# Nanobody substitutions against a PEGA domain-containing protein

The target is a PEGA domain-containing protein from a marine sediment metagenome: MPVTTTKIVPFLEKAELSVNTTPVKGDVAIDGKRWGKAPLLGQFAAGSYEISFGAVEGYDSPGPERVTLRAGVLIGVTAEYKGAEERRLRVRYA

The starting nanobody, numbered sequentially along the chain: QVQLQESGGGLVQPGGSLRLSCTASESDDDILAMGWYRQISGKERELVARINLVMGTTDYSDSVKGRFTITRDNTKNTVYLQMNSLKRGDTAVYYCNAYRWDGTGLEEIWGQGTQVTVSS

The two are predicted to dock like this:
């Protein structure tokens, strides 16, 4: 489940997005276009974007997340990959 | 825990120059951006200059464009603010600021500040 952090950057004309992943570092795509391997910080035009995450062996990737970016605002997103043992544990407690 | 140490403040005449330094206590890999804010007496802190350490891009407030330059030293976890053509209105406490990932979220870190006084 992603965690979003919002910070105000008073004179920045563009929006900013920072994306990280835990406990492993995954590839990040924005609207289907590969951005790079986390952690990342970049500037974007204000607007709505879909963040998606590449596969990492031994882990379930987090689902995509849609964010709305606004000029003068930094949004930080942390996404969690879940290991195979964590998935098995969740199934047993249903 | 990352700490920021500023230096380089002081007294200078109008038209003069100063260079501020800010050094982070730990590796740049966790720090995504560094910059400088200032607090003019009686006002709120305002952003002066910022460098994105991932992309290498810089941003400046309109009041300092063309006079101030932010740069980094990749080998020392250090950013510098070169302040040229200083004006009395630049008198303020200058604070170093950084954004870093602390493993769970995006954290903002502040230095203690260094005084810059522009006076004849």
């Amino acid at each position: 489940m992603p965690v979003t952090t919002t910070k105000i950057v008073p004179f920045l004309e563009k929006a900013e997005l920072s994306v990280n992943t835990t406990p492993v570092k995954g590839d990040v795509a924005i609207d289907g276009k590969r951005w790079g391997k986390a952690p990342l910080l970049g500037q974007f035009a204000a607007g709505s974007y879909e963040i998606s995450f590449g596969a990492v062996e031994g882990y379930d990737s987090p689902g995509p997340e849609r964010v709305t970016l606004r000029a003068g605002v930094l949004i930080g997103v942390t996404a969690e990959y879940k290991g195979a043992e964590e998935r098995r544990l969740r199934v047993r407690y249903a | 825990q990352v700490q920021l140490q500023e230096s380089g403040g002081g007294l200078v005449q109008p038209g003069g120059s100063l260079r501020l330094s800010c050094t982070a206590s730990e590796s740049d890999d966790d720090i995504l951006a560094m910059g400088w804010y200032r607090q003019i007496s009686g006002k709120e802190r305002e952003l002066v200059a910022r460098i994105n350490l991932v992309m290498g891009t810089t941003d400046y407030s309109d009041s300092v464009k063309g006079r101030f330059t932010i740069t980094r030293d990749n080998t020392k976890n250090t950013v510098y603010l070169q302040m040229n053509s200083l004006k009395r209105g630049d008198t303020a406490v200058y604070y170093c600021n950084a954004y870093r990932w602390d493993g769970t979220g995006l954290e903002e870190i502040w230095g203690q500040g260094t005084q810059v006084t522009v006076s004849s």

Nothing here has been measured in a lab; all structures and binding outcomes are computed predictions.

## CDR2 and CDR3 along the target's strands

Trial 1 is N52S+D59F. The binder's N52 hydrogen-bonds to the backbone of target L41 and rests against that residue. Its D59 hydrogen-bonds to target Q43, though it sits near the like-charged target E16. When the pair goes in, the predicted complex is much weaker, and the model cannot place the binder reliably. Serine may be too short to reach the backbone, and phenylalanine cannot replace the bond to Q43. The starting design remains the parent, the best so far, on which the next trial builds.

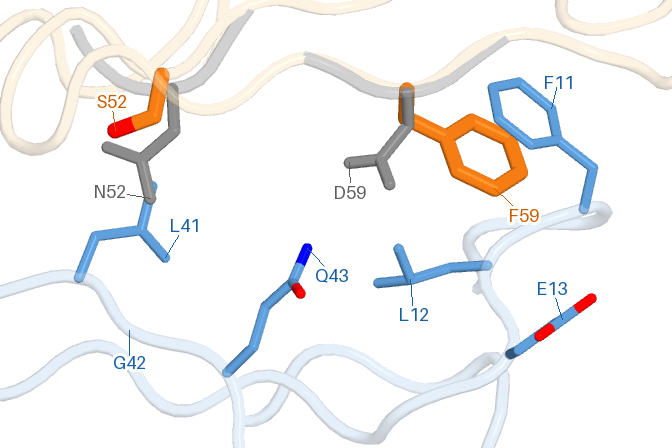
N52S+D59F laid onto the parent's pose near target L41 and Q43, with old side chains gray, new ones orange and target residues blue. Here and below, any dashes link polar atoms that lie close in one sampled model; the discussion ignores those that don't recur across predictions.

Trial 2 is V54P+M55F, in CDR2. V54 has no lasting contact, and M55 only grazes target L41. According to the prediction, the pair makes the binder worse at holding the target, with no dependable binding geometry. So little contact is at stake that the cause is unclear, although proline restricts the backbone and could distort the loop. Neither substitution is kept.

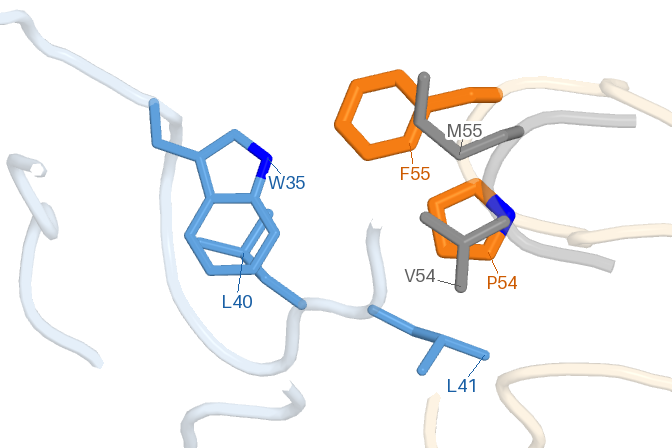
V54P+M55F beside target W35, L40 and L41.

Trial 3 is D59K+W101N. D59 supplies the bond to target Q43, while the binder's W101 hydrogen-bonds to target S18 and lies across S18, V19, N20, G76 and V77. Once both are changed, the binder is expected to grip more loosely than the parent, and its placement becomes uncertain. Lysine looks sensible near target E16, but asparagine cannot cover the surface that an indole ring does, which could hide any benefit from the charge swap. The parent stays.

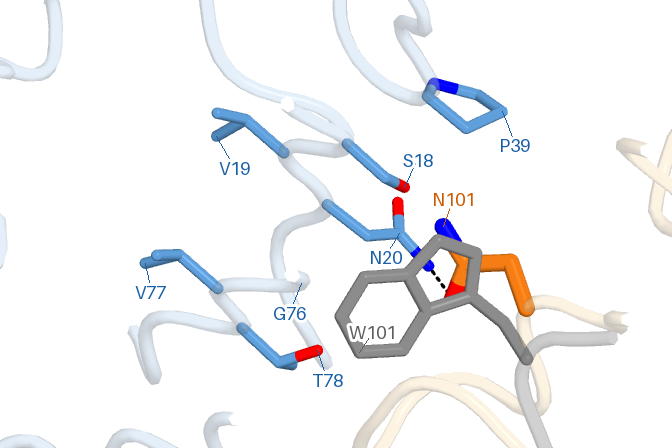
W101N with target S18, V19, N20, G76 and V77.

Trial 4 is L32T+L106F. L32, in CDR1, leans on target L41, and L106, in CDR3, sits against target T5 and L74. The predicted outcome relative to the parent is a large loss. No trustworthy arrangement emerges, but threonine plausibly offers too little nonpolar reach, and a rigid ring may not fit where leucine did. Both leucines stay.

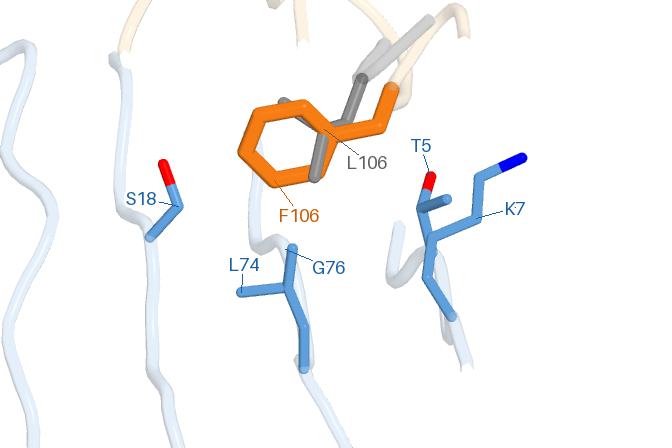
L106F laid onto the parent's pose near target T5 and L74.

## Around target E16 and L74

Trial 5 is R50F+G103D. The binder's R50 forms a salt bridge with target E16, and G103 makes no consistent contact. The resulting variant is modelled as a looser binder than the parent, without a well-defined position on the target. Phenylalanine cannot compensate the glutamate's charge, and replacing glycine may also strain CDR3. The pair is dropped.

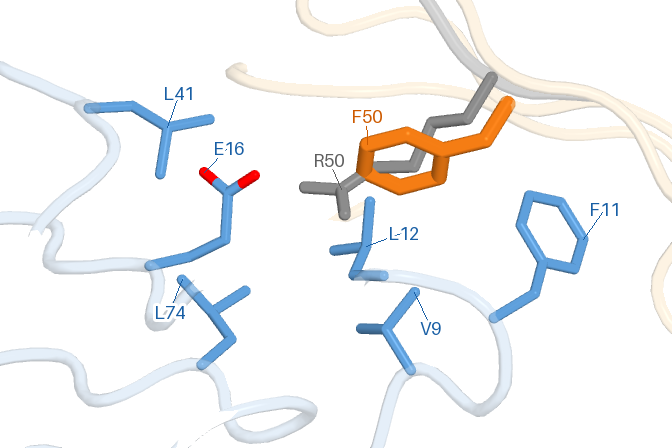
R50F near target F11, E16 and L41.

Trial 6 is R50L+L106F, changing the binder's partner for target E16 and its leucine against target T5 and L74. Relative to the parent, predicted binding deteriorates sharply, and the docking is unreliable. Losing the salt bridge is a reasonable explanation, but L106F has now appeared in two large losses, so the blame cannot be assigned. The parent is unchanged.

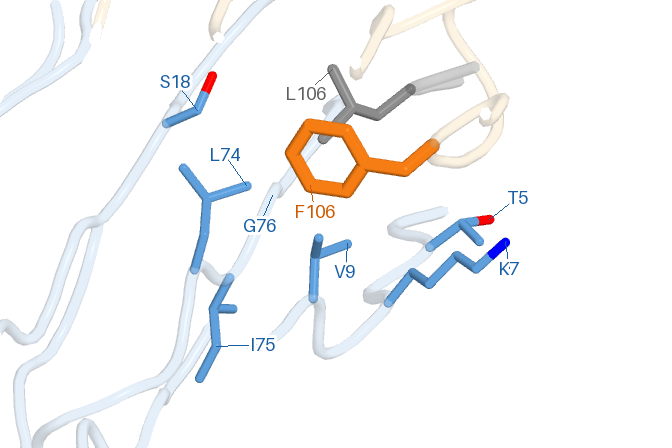
L106F with target T5, K7, S18 and L74.

Trial 7 is D59W+E108D. D59 bonds to target Q43, and the binder's E108 just brushes target K7. With these substitutions, the computed complex is far weaker, and the model settles on no clear binding mode. Tryptophan is a drastic replacement for a small polar residue, so I suspect it more than the shortened acid. Removing the like charge near target E16 has not been enough in any of these pairs, and D59 stays.

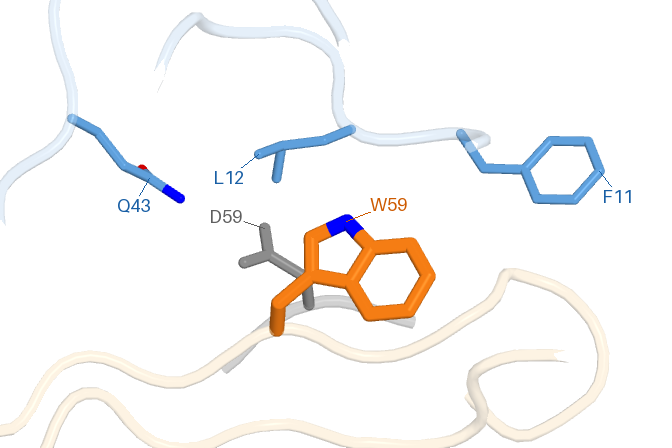
D59W beside target F11, L12 and Q43.

## CDR1, CDR2 and the surface around target L41

Trial 8 is D30N+V54I. Neither of these binder residues has a persistent contact in the parent. The prediction is that the pair makes the binder better at holding the target. N30 now lightly touches target N20, and I54 just reaches target P39 and L40. Isoleucine adds a carbon toward a nonpolar patch, while asparagine removes a charge with little change in shape. Either could help, though such faint contacts are only a partial explanation. This becomes the parent.

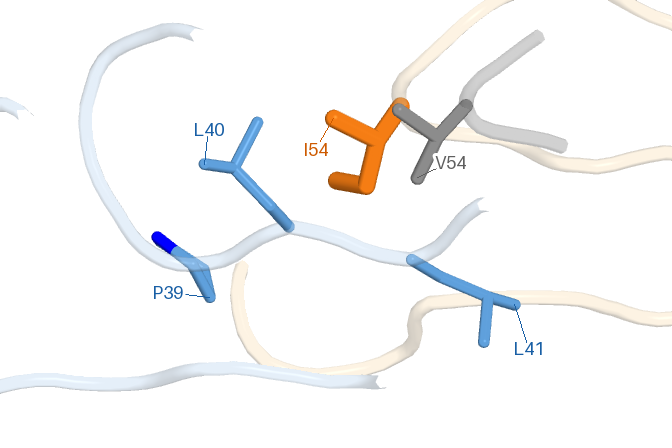
V54I next to target P39, L40 and L41.

Trial 9 is A33F+W101I. The binder's A33 grazes target L41. W101 bonds to target S18 and covers the patch formed by S18, V19, N20, G76, V77 and, in this parent, T78. After these changes, the binder should grip far more loosely, according to the model, which cannot position it with confidence. Isoleucine is hydrophobic but lacks both the flat face and the NH donor of tryptophan, and a ring at 33 may crowd L41. Neither is carried forward.

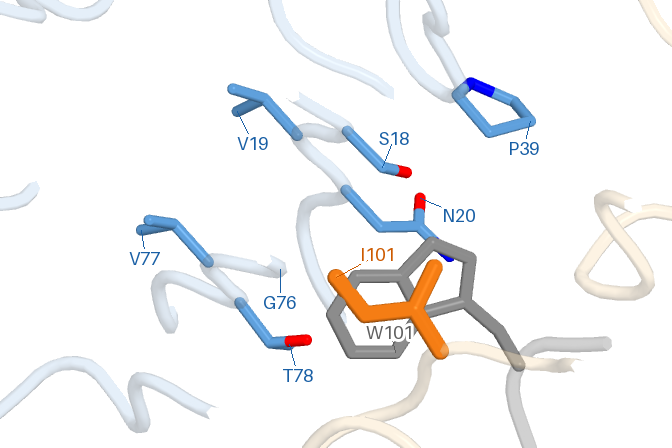
W101I with target S18, V19, N20, G76, V77 and T78.

Trial 10 is R50N+N52F. R50 pairs with target E16, and N52 bonds to the backbone of target L41 while nestling against it. Compared with the parent, the predicted result is a heavy loss, with no credible docked arrangement. Asparagine is shorter than arginine and neutral, and a phenylalanine side chain cannot make the backbone bond, so two polar anchors probably go at once. The parent stands.

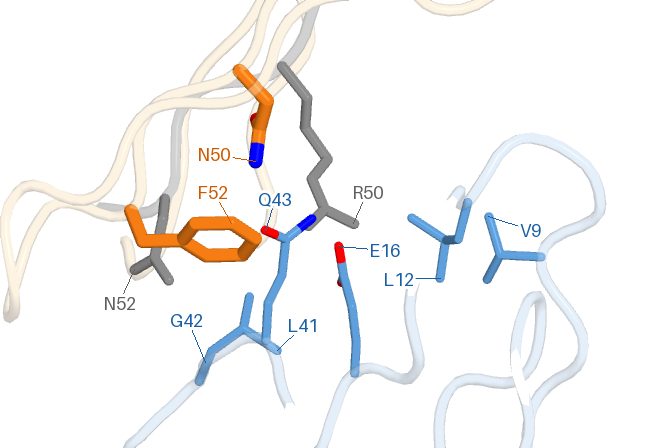
R50N+N52F near target E16, L41 and Q43.

Trial 11 is M55F+Y99L. The binder's M55 skims target L41, and its Y99 rests on target L74. This variant is predicted to be a much tighter binder than the parent. F55 lies against target W35 and L40, while L99 keeps the L74 contact and adds target L41. An aromatic ring suits that tryptophan and leucine surface, and the smaller, branched L99 seems to fit well between the target's leucines. The two cannot be credited separately. M55F also appeared in trial 2, which points to proline as the trouble there, although the rest of the binder differs too. Both substitutions enter the parent.

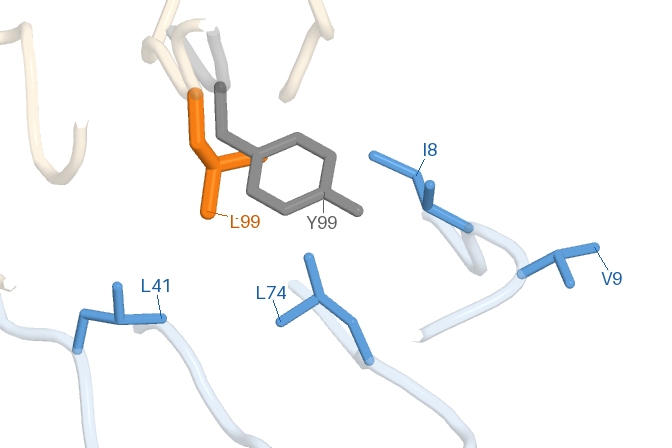
Y99L with target L41 and L74.

Trial 12 is D29V+L32M, both in CDR1. D29 has glancing contacts with target K25 and P39, and L32 now sits against target P39 as well as L41. Predicted binding falls steeply from the parent's level, and the binder's location is left in doubt. Methionine is still nonpolar, but it may fill the space less well than branched leucine. Valine also gives up any attraction to K25. Both are discarded.

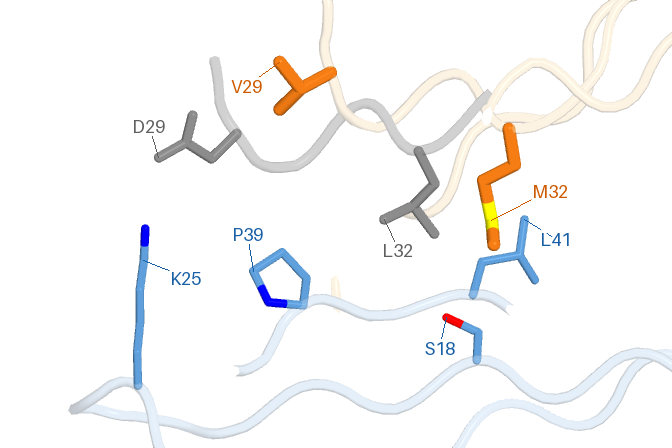
D29V+L32M near target K25, P39 and L41.

Trial 13 is L32G+L99F. The binder's L32 contacts target P39 and L41, and its L99 contacts target L41 and L74. When both are replaced, the modelled complex is much weaker and has no reliable geometry. Glycine removes a whole side chain from the nonpolar patch. Phenylalanine may fit less well than leucine, but the earlier parents tolerated tyrosine at 99, making glycine the stronger suspect. The parent is retained.

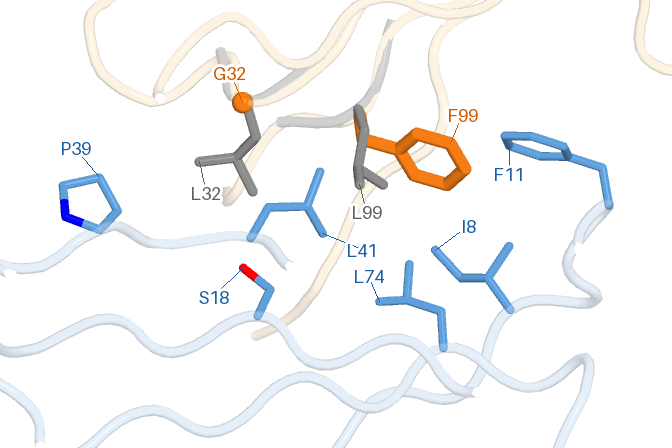
L32G+L99F laid onto the parent's pose near target P39, L41 and L74.

Trial 14 is D29Q+L99E. D29 lies at the edge of target K25 and P39, while L99 spans target L41 and L74. The model rates this binder far worse at holding the target and finds no convincing placement. Burying a carboxylate between leucines is likely costly, especially with target E16 nearby. As in trial 12, D29 is also lost, so it may matter more than its light contacts suggest. The parent does not change.

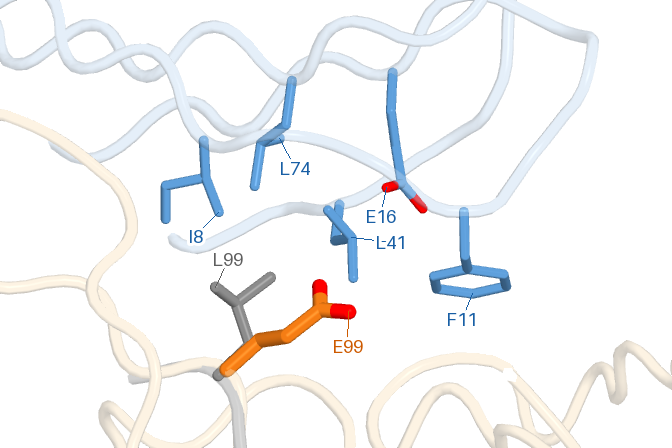
L99E laid onto the parent's pose among target E16, L41 and L74.

## CDR3 and the target's N-terminal strand

Trial 15 is R100M+E108N. In this parent, neither binder residue keeps up any contact with the target. With both replaced, the binder is predicted to grip more tightly. M100 still has no regular partner, and N108 only brushes target T6, so the contacts do not explain the gain. Removing two charges could affect the loop's shape or its cost of shedding water, but that is a guess. This is the new parent.

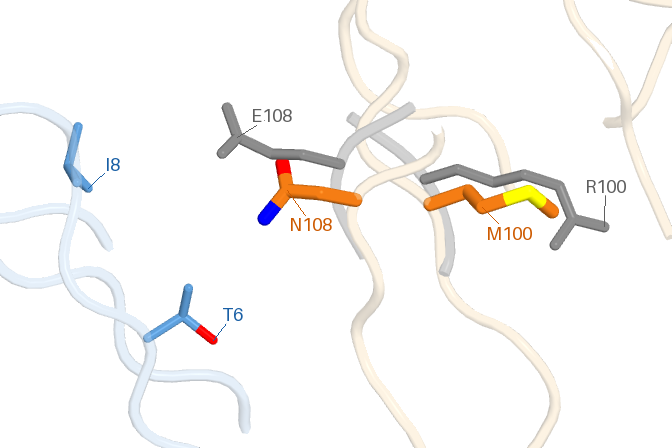
R100M+E108N near target T6 and I8.

Trial 16 is I54T+L106E. The binder's I54 lightly touches target P39, L40 and L41, and its L106 rests on target L74. Against the parent, the computed outcome is a large loss. T54 retains only a faint contact with P39. E106 leaves L74, hydrogen-bonds to target T5 and S18, makes a backbone hydrogen bond to target K7, and lies against K7 and S18. Elsewhere, the binder's W101 gains target T78 but loses both its bond and its packing with S18, and F55 loses target W35. The glutamate may be competing with W101 for S18, while threonine may support neighboring F55 less well. The new hydrogen bonds apparently do not repay those losses, and the pair is rejected.

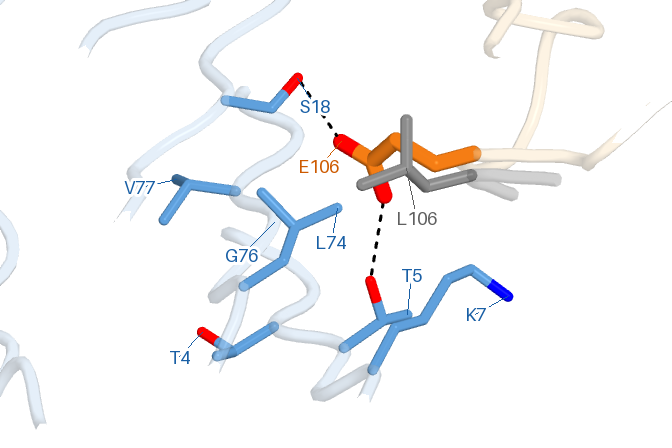
L106E among target T5, K7, S18 and L74.

## The interface as a whole

The best design is the one from trial 15, carrying D30N+V54I+M55F+Y99L+R100M+E108N. It is predicted to bind far better than the starting nanobody, with a confidently modelled interface.

Its sequence: QVQLQESGGGLVQPGGSLRLSCTASESDDNILAMGWYRQISGKERELVARINLIFGTTDYSDSVKGRFTITRDNTKNTVYLQMNSLKRGDTAVYYCNALMWDGTGLENIWGQGTQVTVSS

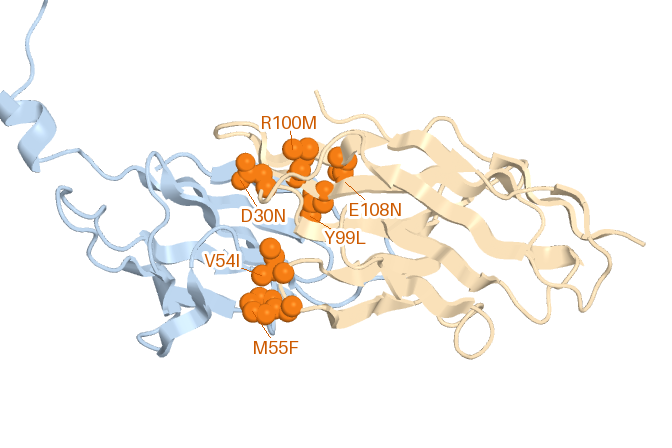
The final complex, with the target pale blue, the binder pale orange and side chains that differ from the start as orange spheres.

Since every trial changes two positions, preferences at single sites are inferences. The predictions favor well-fitted nonpolar side chains over the target's hydrophobic surface: binder L32 on target P39 and L41, L99 between target L41 and L74, L106 on target L74, and F55 on target W35 and L40, with isoleucine beside it at 54. Framework L47, never varied, covers target F11.

They also favor keeping the binder's polar anchors: R50 for target E16, N52 for the backbone of target L41, and D59 for target Q43, where it also contacts target L12. Tryptophan at 101 supplies both a bond to target S18 and broad coverage of the neighboring strands, and the binder's T104, also untested, makes a backbone hydrogen bond to target T78. At the periphery, the favored design keeps D29 and has neutral residues at 30, 100 and 108.

The predictions argue against acids at binder positions 99 and 106, shrinking L32 or W101, proline at 54, and replacing the polar anchors with bulky hydrophobic residues. Extra hydrogen bonds appear to be a poor trade here when they cost existing nonpolar packing.